# Side-chain requirements of an antibody Fv against a fungal BolA-like protein

A site built from β-strands, loops and adjoining helices poses a mixed chemical problem: a binder must cover nonpolar side chains while supplying hydrogen-bond partners to the polar groups it shields from water. Here that site belongs to a fungal BolA-like protein, and the binder is an antibody Fv. All structures and binding effects below are computed, and none has been measured.

Target sequence: MLARLRPRSLRFYSTPSPPSGLSNNERALYQKLAKRFSPTALNVQDVSGGCGDFYAIVIASDEFKGLSKIKQHKLVNSALAEEIKSMHGLQLQTMLPGGK

Starting Fv: VH: QVQLVESGGGVVRPGRSLRLSCAASGFYFSIFSMNWVRQAPGKGLEWVAYISYDGSSKYYRDSVKGRFTISRDDSKNTLYLQMNSLRTEDTAVYYCARNTMAYGDDGHRNTTIDVWGLGTTVTVSS VL: DIVMTQSPLSLSVTPGEPASISCRSSQSLVNSNGVNLLDWYLQKPGHSPQLLIYLASKRLSGVPDRFSGSGSGTEYTLKISRVEAEDVGVYYCMQNLQLPYTFGQGTKLEIK

Predicted complex (target, then binder):
């Protein structure tokens, strides 16, 4: 669980950055969600072959405690309100830390 | 890149079994619901089976109920179709196909099938 | 099961001319949010189907703007404003309002 969030600012030569291999659009989504939710797990992927049509997001955060799945999804959609305008769809999984 | 690759097709006699596999790559397979869709030679598309992302819901077209079983192994990023008691009318190219959620103008997400595999051919003949 | 009926089943079109394909469903494809759950696919010769239009009218990236979808309720239309050689194949409508998902019979588009 703790190993999912890399301590970035403690590493030698670099400013904090998202996982390597993300496209510019994936990185922007990742950074926004990381800042908003301080997630214990976060994966962001363009699942349309790089066209930006469809994304998949898996996110675990304490911010979701006490919320229904519908409300949890609403929080993520609100955080990504601008980005959603330019995508065709989103496969979203929200959970509590520890997989709930 | 996103890809679905089916395998396990072949030529078999009626009454025999085959297991089809669909290897998924380039996306987080475990959060997607999946389908099998078939196409008999020279014919149109026919939905066969569905499995939810968590495997908790499975649905079949009536003509295959009790004979076919859809399953998934998320650790292998693989979808399966176990086909028992095969009949000549099961002869087809079998595609695996991915569900995703698409936004309508109202901001709600709705199901669509967005990615199809390459297909694997099953021929059932005596 | 929702029955999907396409017409015509075959089209032969001169390059540069328009084409129109209709799809009719045995019941409304409108969900509780007013969205039309009707998708259009193209199957090019020797290939698997590909999604062109989703939710009746929405075009994926990379699909040329000469393709347009319209309709609501039980009647839907796919139009190609200027047919090109690469548009050859079989077009299918599909409803995804409910399982079992069902397809139209297909419309084969050929070049004259």
């Amino acid at each position: 669980m703790l190993a999912r969030l890399r301590p970035r600012s403690l590493r030698f030569y670099s400013t904090p950055s998202p996982p390597s291999g993300l496209s510019n659009n994936e990185r922007a989504l990742y950074q926004k969600l990381a800042k908003r939710f301080s997630p214990t797990a976060l994966n962001v992927q363009d699942v349309s072959g790089g066209c930006g049509d469809f994304y998949a997001i898996v996110i675990a955060s304490d911010e979701f405690k006490g919320l229904s799945k519908i409300k949890q999804h609403k929080l993520v959609n609100s955080a990504l309100a601008e980005e959603i305008k330019s995508m065709h769809g989103l496969q979203l999984q929200t959970m509590l830390p520890g997989g709930k | 890149q996103v890809q679905l690759v089916e395998s396990g097709g072949g030529v078999v006699r009626p009454g025999r079994s085959l297991r089809l596999s669909c290897a998924a790559s380039g996306f987080y397979f475990s959060i997607f619901s999946m389908n099998w869709v078939r196409q008999a030679p020279g014919k149109g598309l026919e939905w066969v089976a569905y499995i939810s992302y968590d495997g908790s819901s499975k649905y079949y077209r009536d003509s295959v109920k009790g004979r076919f079983t859809i399953s998934r192994d998320d650790s292998k990023n693989t979808l399966y179709l176990q086909m028992n008691s095969l009949r000549t009318e099961d002869t087809a190219v079998y595609y695996c196909a991915r569900n995703t959620m698409a936004y309508g103008d109202d901001g709600h997400r709705n199901t669509t099938i967005d990615v199809w595999g390459l297909g694997t051919t099953v021929t059932v003949s005596s | 099961d929702i029955v999907m009926t396409q017409s015509p089943l075959s089209l032969s079109v001169t390059p540069g001319e328009p084409a129109s394909i209709s799809c009719r469903s045995s019941q409304s494809l409108v969900n509780s949010n007013g969205v039309n759950l009707l998708d259009w696919y193209l199957q090019k010769p020797g290939h698997s189907p590909q999604l062109l239009i989703y939710l009746a009218s929405k075009r994926l990236s990379g699909v040329p703007d000469r393709f347009s979808g319209s309709g609501s309720g039980t009647e839907y239309t796919l139009k190609i404003s200027r047919v090109e050689a690469e548009d050859v194949g079989v077009y299918y409508c599909m409803q995804n309002l409910q399982l079992p998902y069902t397809f139209g019979q297909g419309t084969k588009l050929e070049i004259k």

Numbering runs sequentially along each chain and follows no antibody scheme. Binder residues are labelled VH or VL, and all others belong to the target. Each round mutates the incumbent, the best design so far, and is judged against it.

## Round 1. VH Phe27Arg

Arginine replaces VH Phe27, a CDR-H1 residue that rests against target Val47. The variant ranks worse and is set aside. Its pose is uncertain, but a flexible, charged side chain is plausibly a poor substitute for a ring beside valine's methyl groups.

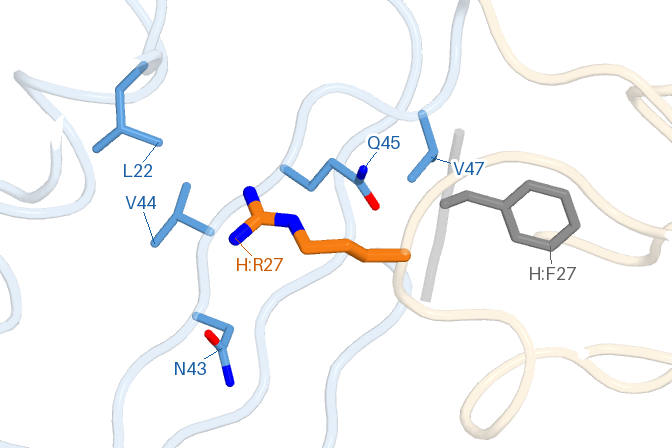
VH Phe27Arg overlaid on the incumbent's pose, with the old side chain gray, the new one orange, and target Leu22, Asn43, Val44, Gln45 and Val47 blue. Dashes in these pictures mark polar contacts in a single prediction; the description keeps to bonds found in a majority of the models.

## Round 2. VH Arg98Glu

VH Arg98 in CDR-H3, here changed to glutamate, lies against target Val47 and hydrogen-bonds to its backbone. Predicted affinity decreases sharply, so arginine stays. No reliable complex emerges. Glutamate is shorter, oppositely charged and unable to donate a hydrogen bond to a backbone carbonyl, which probably accounts for the loss.

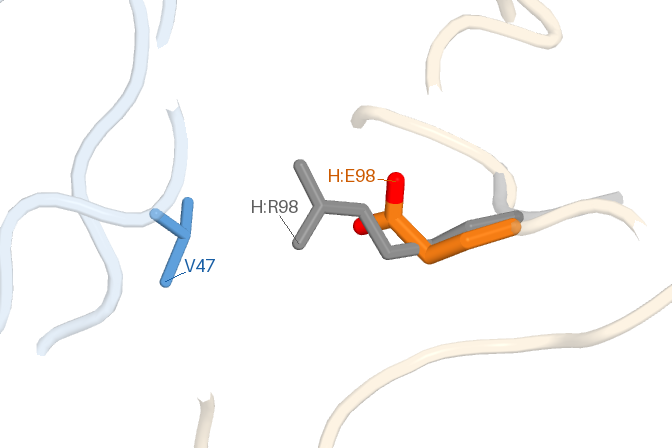
VH Arg98Glu superimposed on the incumbent's pose beside target Val47.

## Round 3. VL Tyr54Gln

This mutation puts glutamine in place of framework residue VL Tyr54, which both touches and hydrogen-bonds to target His88. The result is a poorer predicted binder and is dropped. Its contacts cannot be assigned with confidence. Glutamine can still form hydrogen bonds, so the ring's shape and reach may be what is missing.

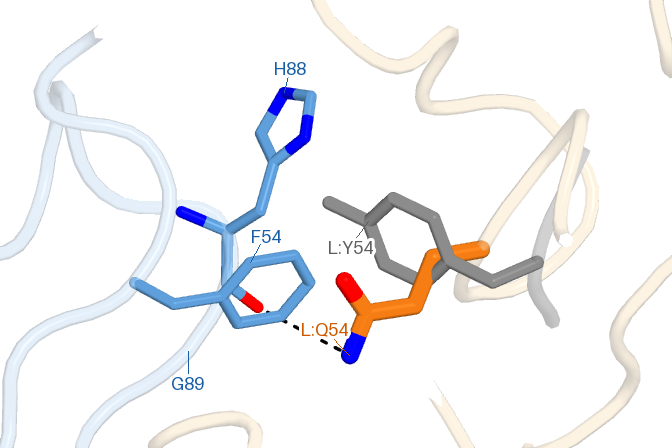
VL Tyr54Gln with target Phe54, His88 and Gly89.

## Round 4. VH Tyr28Ile + VH Met101Glu

VH Tyr28 becomes isoleucine and VH Met101 becomes glutamate. The tyrosine contacts target Asn43 and Gln45, hydrogen-bonding to the former and, through its own backbone, to the latter. The methionine pairs backbone to backbone with target Leu90.

The double mutant is expected to be a stronger binder and becomes the incumbent. Isoleucine gives up only the hydrogen bond to Asn43, while glutamate keeps the pairing and adds a bond from its backbone to Gln91. Either side chain might help position its loop, but their contributions cannot be separated.

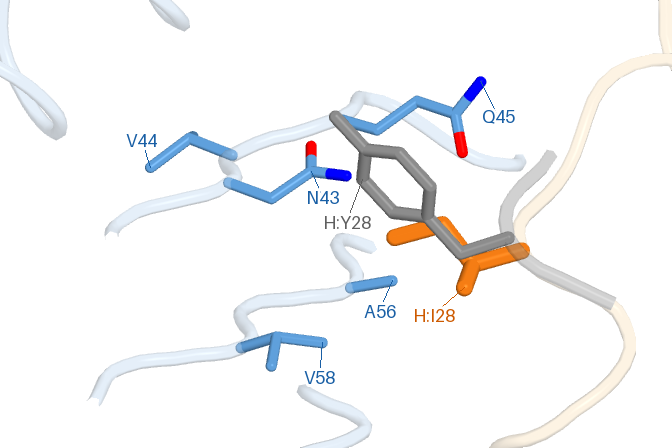
VH Tyr28Ile with target Asn43, Val44, Gln45, Ala56 and Val58.

## Round 5. VH Phe32His

Histidine takes the place of VH Phe32, whose ring extends from CDR-H1 onto target Val47, Ala56 and Gln91. The variant ranks far worse and is not kept. No dependable pose is available, though a smaller, more polar ring would likely suit this largely nonpolar patch less well.

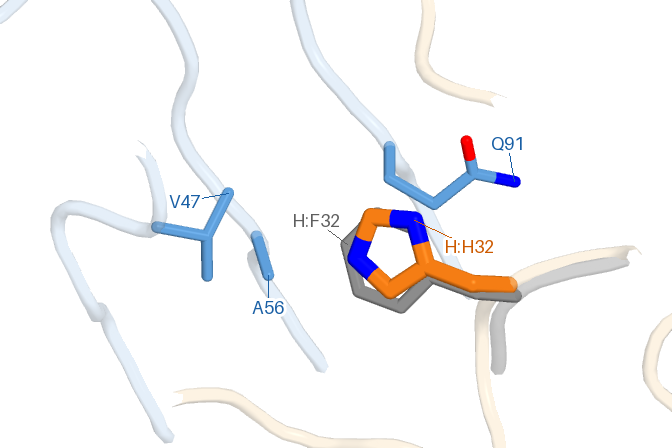
VH Phe32His overlaid on the incumbent's pose, with target Val47, Ala56 and Gln91.

## Round 6. VH Tyr103Trp

VH Tyr103 in CDR-H3 is enlarged to tryptophan. The tyrosine nestles among target Ile84, Met87, Gly89 and Leu90, hydrogen-bonds to Asn77, and pairs its backbone with that of His88.

Predicted affinity decreases greatly, and the incumbent stands. Tryptophan retains the backbone pairing and leans on His88, but loses Asn77 and Met87, while VH Arg109 no longer lies against Leu90. The larger ring, lacking a hydroxyl, appears to match neither the pocket's shape nor its polar edge.

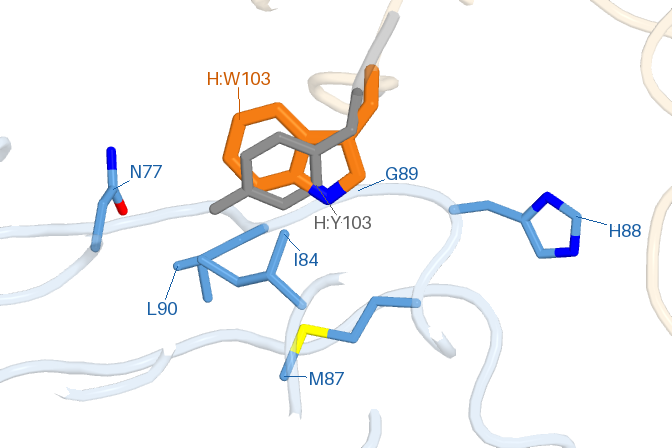
VH Tyr103Trp among target Asn77, Ile84, Met87, His88, Gly89 and Leu90.

## Round 7. VH Phe32Val

VH Phe32, which covers target Val47, Ala56 and Gln91, is now shortened to valine. This is a much poorer predicted binder, and phenylalanine remains. The binding geometry is unresolved. Nonpolar character alone seems insufficient, perhaps because valine cannot span the patch.

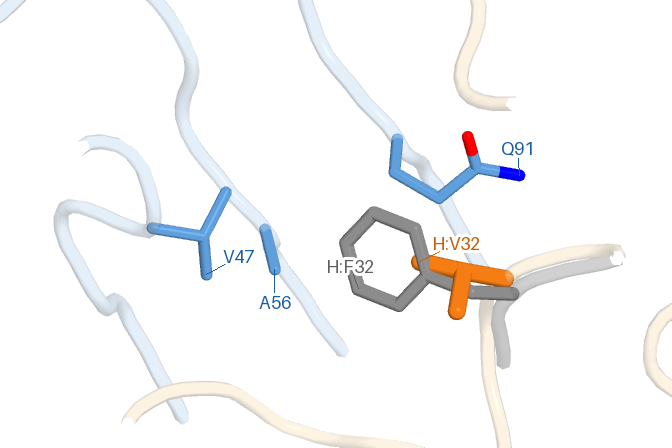
VH Phe32Val placed on the incumbent's pose near target Val47, Ala56 and Gln91.

## Round 8. VH Gly26Ile

Isoleucine is introduced at VH Gly26, a CDR-H1 residue whose backbone hydrogen-bonds to target Gln45. Predicted affinity is essentially unchanged, and the incumbent keeps its glycine. The bond persists and the added side chain finds no target partner, suggesting that this position contributes mainly through its backbone.

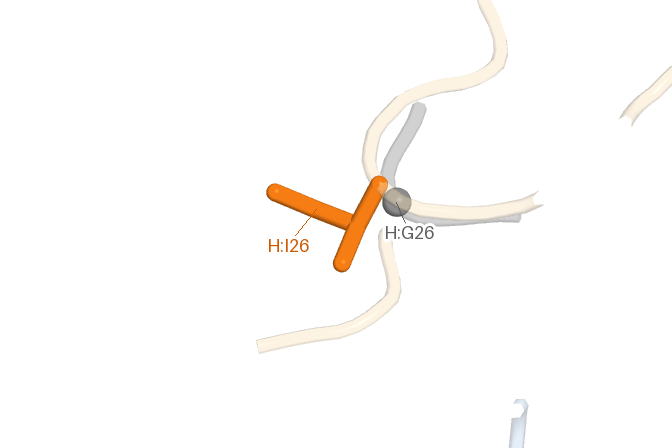
VH Gly26Ile, with no target residue near enough to draw.

## Round 9. VH Tyr103Ser

Serine replaces VH Tyr103, which bonds to target Asn77 and the His88 backbone and fills the pocket lined by Ile84, Met87, Gly89 and Leu90. The variant is expected to be a much weaker binder and is discarded. It cannot be placed reliably on the target. Serine's hydroxyl probably falls short of Asn77, and no ring remains to cover the nonpolar lining.

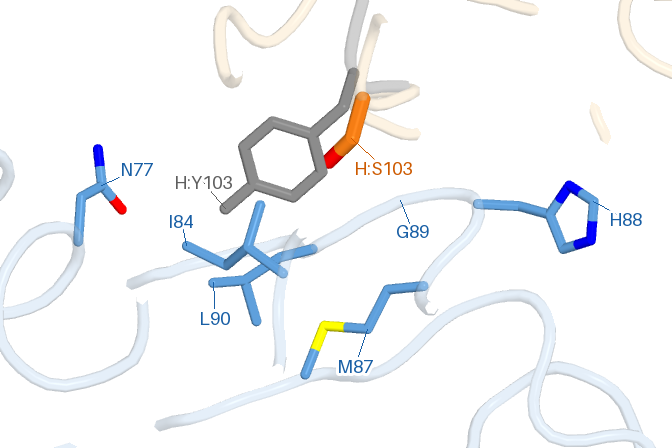
VH Tyr103Ser with target Asn77, Ile84 and Met87 through Leu90.

## Round 10. VH Phe32Asn + VL Arg59Lys

Asparagine replaces VH Phe32, the ring over target Val47, Ala56 and Gln91, while lysine replaces VL Arg59, which only grazes His88 from CDR-L2. The pair ranks far worse, and neither mutation is retained. The pose is uncertain. Earlier rounds make loss of the ring the likelier cause, although the conservative VL change is not tested alone.

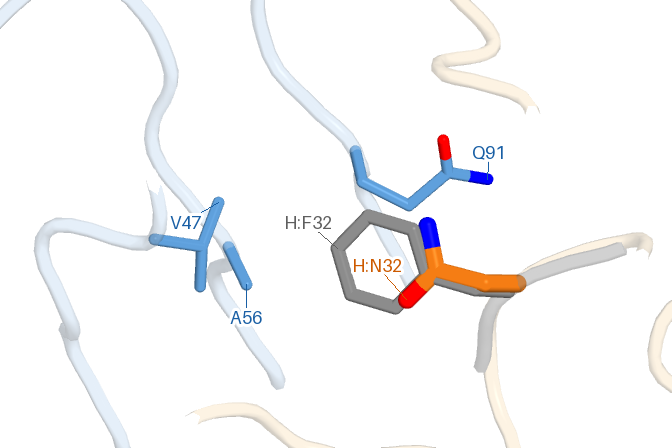
VH Phe32Asn superimposed on the incumbent's pose, with target Val47, Ala56 and Gln91.

## Round 11. VH Asn110Tyr

VH Asn110, a CDR-H3 residue without persistent target contact, is changed to tyrosine. Predicted affinity increases, and the mutation joins the incumbent. Tyrosine makes no lasting contact either, so the interface does not explain the gain. An effect on loop conformation is one possibility.

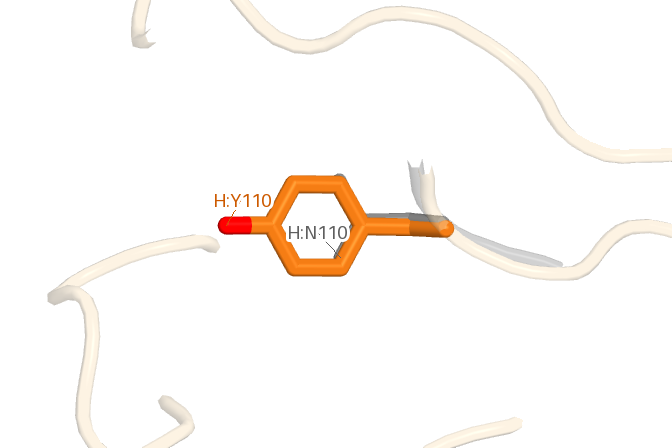
VH Asn110Tyr, with no target residue within drawing range.

## Round 12. VH Tyr103Gly

Mutation to glycine removes the VH Tyr103 side chain, which meets target Asn77, Ile84, Met87, Gly89 and Leu90. The variant is a far poorer predicted binder and goes no further. Only the backbone bond with His88 survives at this position, and VH Arg109 loses its hydrogen bond to target His73. The ring may therefore both fill the pocket and organize nearby contacts.

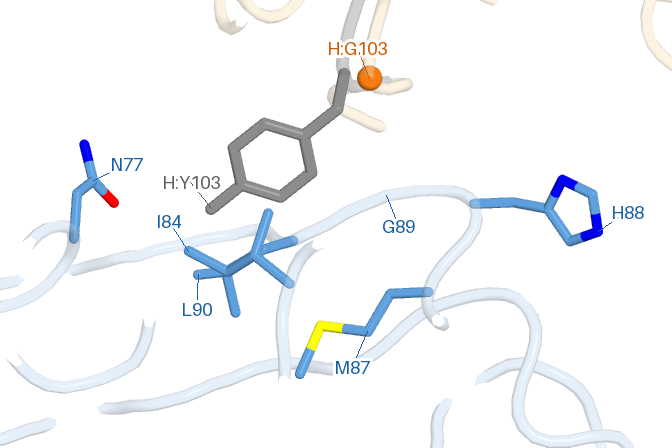
VH Tyr103Gly beside target Asn77, Ile84 and Met87 through Leu90.

## Round 13. VH Phe32Ile + VH Glu101Tyr

VH Phe32, in contact with target Val47, Ala56 and Gln91, becomes isoleucine. VH Glu101, which in this incumbent shows only its backbone pairing with Leu90, becomes tyrosine. Predicted affinity decreases steeply, leaving the incumbent in place. No trustworthy pose results. A branched side chain may fail to reproduce phenylalanine's flat face, but the new tyrosine could also contribute.

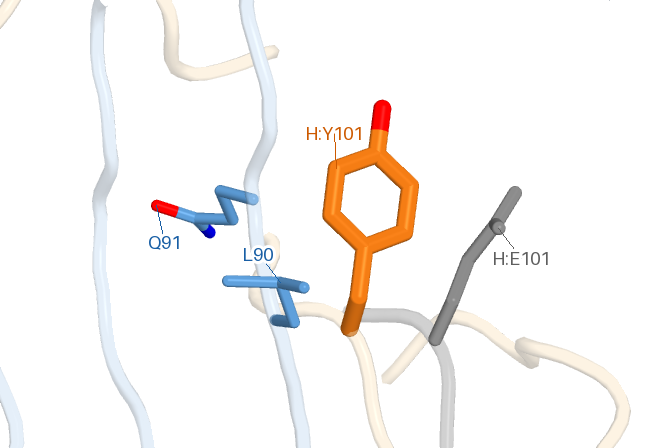
VH Glu101Tyr with target Leu90 and Gln91.

## Round 14. VH Thr112Arg + VL Ser61His

Arginine replaces VH Thr112, which has no regular target partner, and histidine replaces VL Ser61, which hydrogen-bonds to target Asp53 through both backbone and hydroxyl. The combination is expected to be a far weaker binder and is rejected. Its contacts are undetermined. Histidine may disrupt the compact fit to Asp53, or arginine may disturb CDR-H3, and this round cannot tell which.

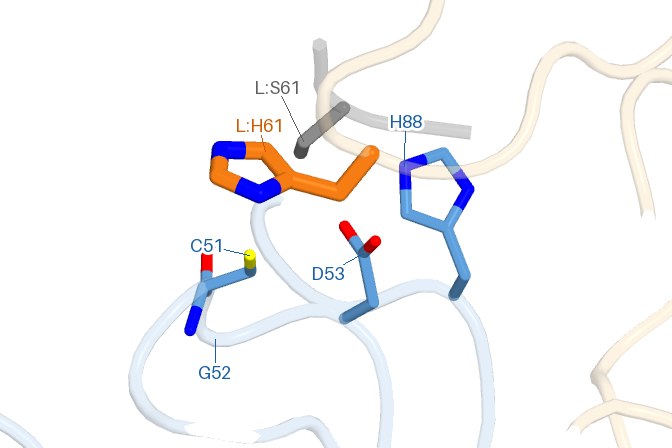
VL Ser61His overlaid on the incumbent's pose, with target Cys51, Gly52, Asp53 and His88.

## Round 15. VH Thr100Val

VH Thr100 in CDR-H3, which sits against target Phe54, is exchanged for valine. The variant ranks better and takes over as incumbent. Valine keeps that contact, and the bond from the VH Glu101 backbone to Gln91 reappears. Swapping a hydroxyl for a methyl preserves the branched shape and probably lowers the cost of shedding water beside an aromatic ring.

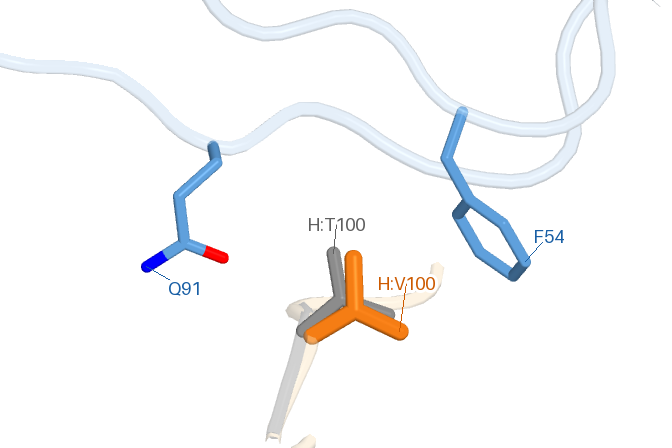
VH Thr100Val with target Phe54 and Gln91.

## Round 16. VH Tyr103Arg

Arginine is substituted for VH Tyr103, the partner of target Asn77, Ile84 and the stretch from Met87 to Leu90. A large decrease in predicted affinity follows, so tyrosine is retained. Arginine holds only Ile84 and the His88 backbone bond. Packing is also lost between VH Arg109 and Leu90, and between VH Asp114 and Phe54. A charged chain seems ill suited to this mostly nonpolar pocket.

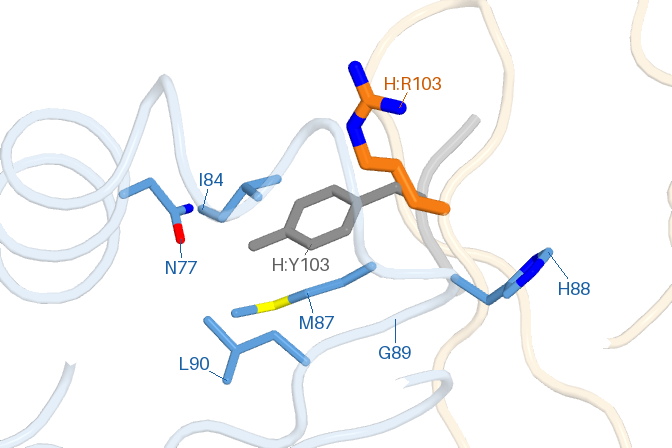
VH Tyr103Arg among target Asn77, Ile84 and Met87 through Leu90.

## Round 17. VH Arg98Gln

Glutamine replaces VH Arg98, which touches target Val47 and bonds to its backbone. The design ranks far worse and is not carried forward. Glutamine makes no consistent target contact. VH Phe27 loses Val47, VH Ile28 loses its packing against Gln45, and VH Glu101 loses its bond to Gln91, although VH Tyr103 gains packing with His88 and VL Leu60 with Asp53. Since neutral glutamine and acidic glutamate both fare badly, arginine's reach and guanidinium group likely matter.

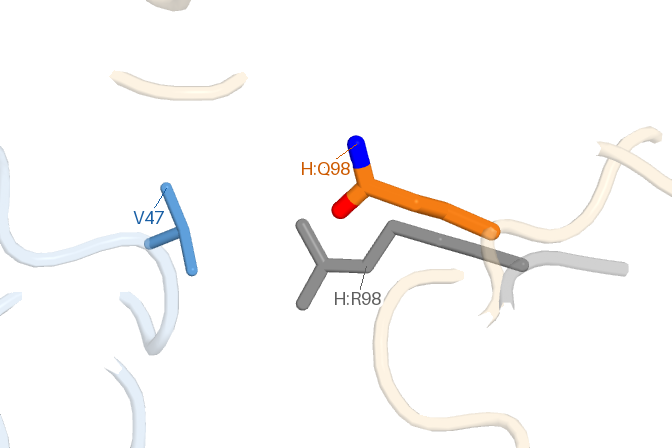
VH Arg98Gln beside target Val47.

## Round 18. VH Tyr103Leu + VH Asp106Gly

Leucine replaces VH Tyr103, which occupies the pocket and bonds to target Asn77, while glycine replaces VH Asp106, which has no sustained target contact. The variant is a poorer predicted binder, and the incumbent holds. Leucine touches Ile84 and Met87 through Leu90 and keeps the His88 backbone bond, but cannot bond to Asn77. Glycine gains no steady partner. The missing hydroxyl is a plausible cause, though neither mutation is isolated.

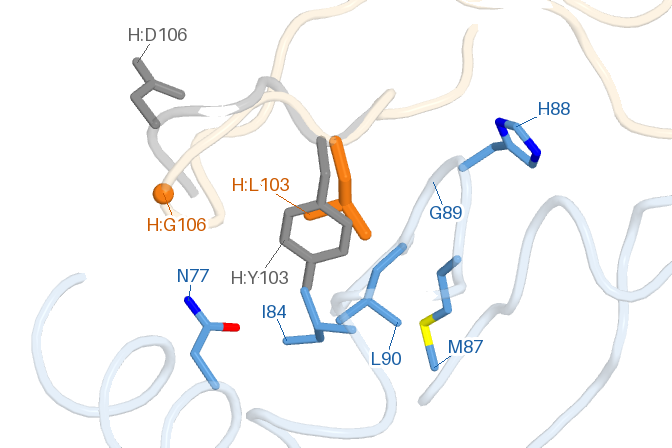
VH Tyr103Leu + VH Asp106Gly with target Asn77, Ile84 and Met87 through Leu90.

## The resulting design and the target's preferences

The best design overall carries VH Tyr28Ile + VH Thr100Val + VH Met101Glu + VH Asn110Tyr, with VL unchanged. It ranks far better than the start, and its interface is modelled with confidence.

Final Fv: VH: QVQLVESGGGVVRPGRSLRLSCAASGFIFSIFSMNWVRQAPGKGLEWVAYISYDGSSKYYRDSVKGRFTISRDDSKNTLYLQMNSLRTEDTAVYYCARNVEAYGDDGHRYTTIDVWGLGTTVTVSS VL: DIVMTQSPLSLSVTPGEPASISCRSSQSLVNSNGVNLLDWYLQKPGHSPQLLIYLASKRLSGVPDRFSGSGSGTEYTLKISRVEAEDVGVYYCMQNLQLPYTFGQGTKLEIK

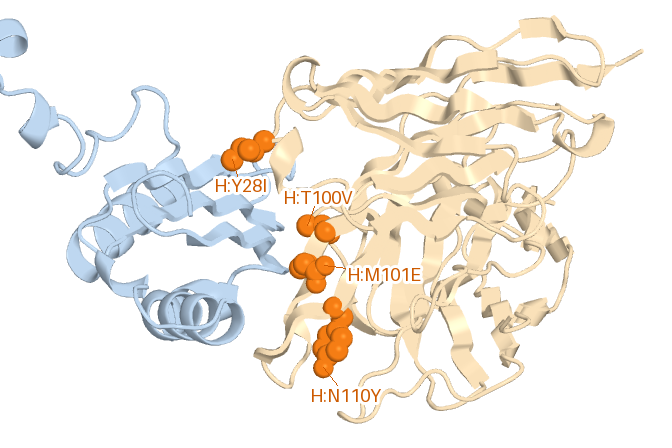
The final complex, with the target pale blue, the binder pale orange and side chains that differ from the start as orange spheres.

The predictions most clearly favor phenylalanine at VH 32 to cover target Val47, Ala56 and Gln91, arginine at VH 98 to reach the Val47 backbone, and tyrosine at VH 103 to fill the nonpolar pocket while bonding to Asn77. Around these, they prefer aromatic rings at VH 27 and VL 54, facing Val47 and His88 respectively, and a small nonpolar side chain at VH 100 against target Phe54.

Isoleucine at VH 28 and glutamate at VH 101 are supported only as a pair, and both hydrogen-bond through their backbones. Tyrosine at VH 110 is favored for reasons the contacts do not reveal. Serine at VL 61 appears suited to Asp53, though it is never varied alone.

The changes to avoid, by these predictions, are polar or charged replacements for the rings around Val47, shorter side chains at VH 98, and substitutes at VH 32 or VH 103 that supply only part of the original shape and chemistry.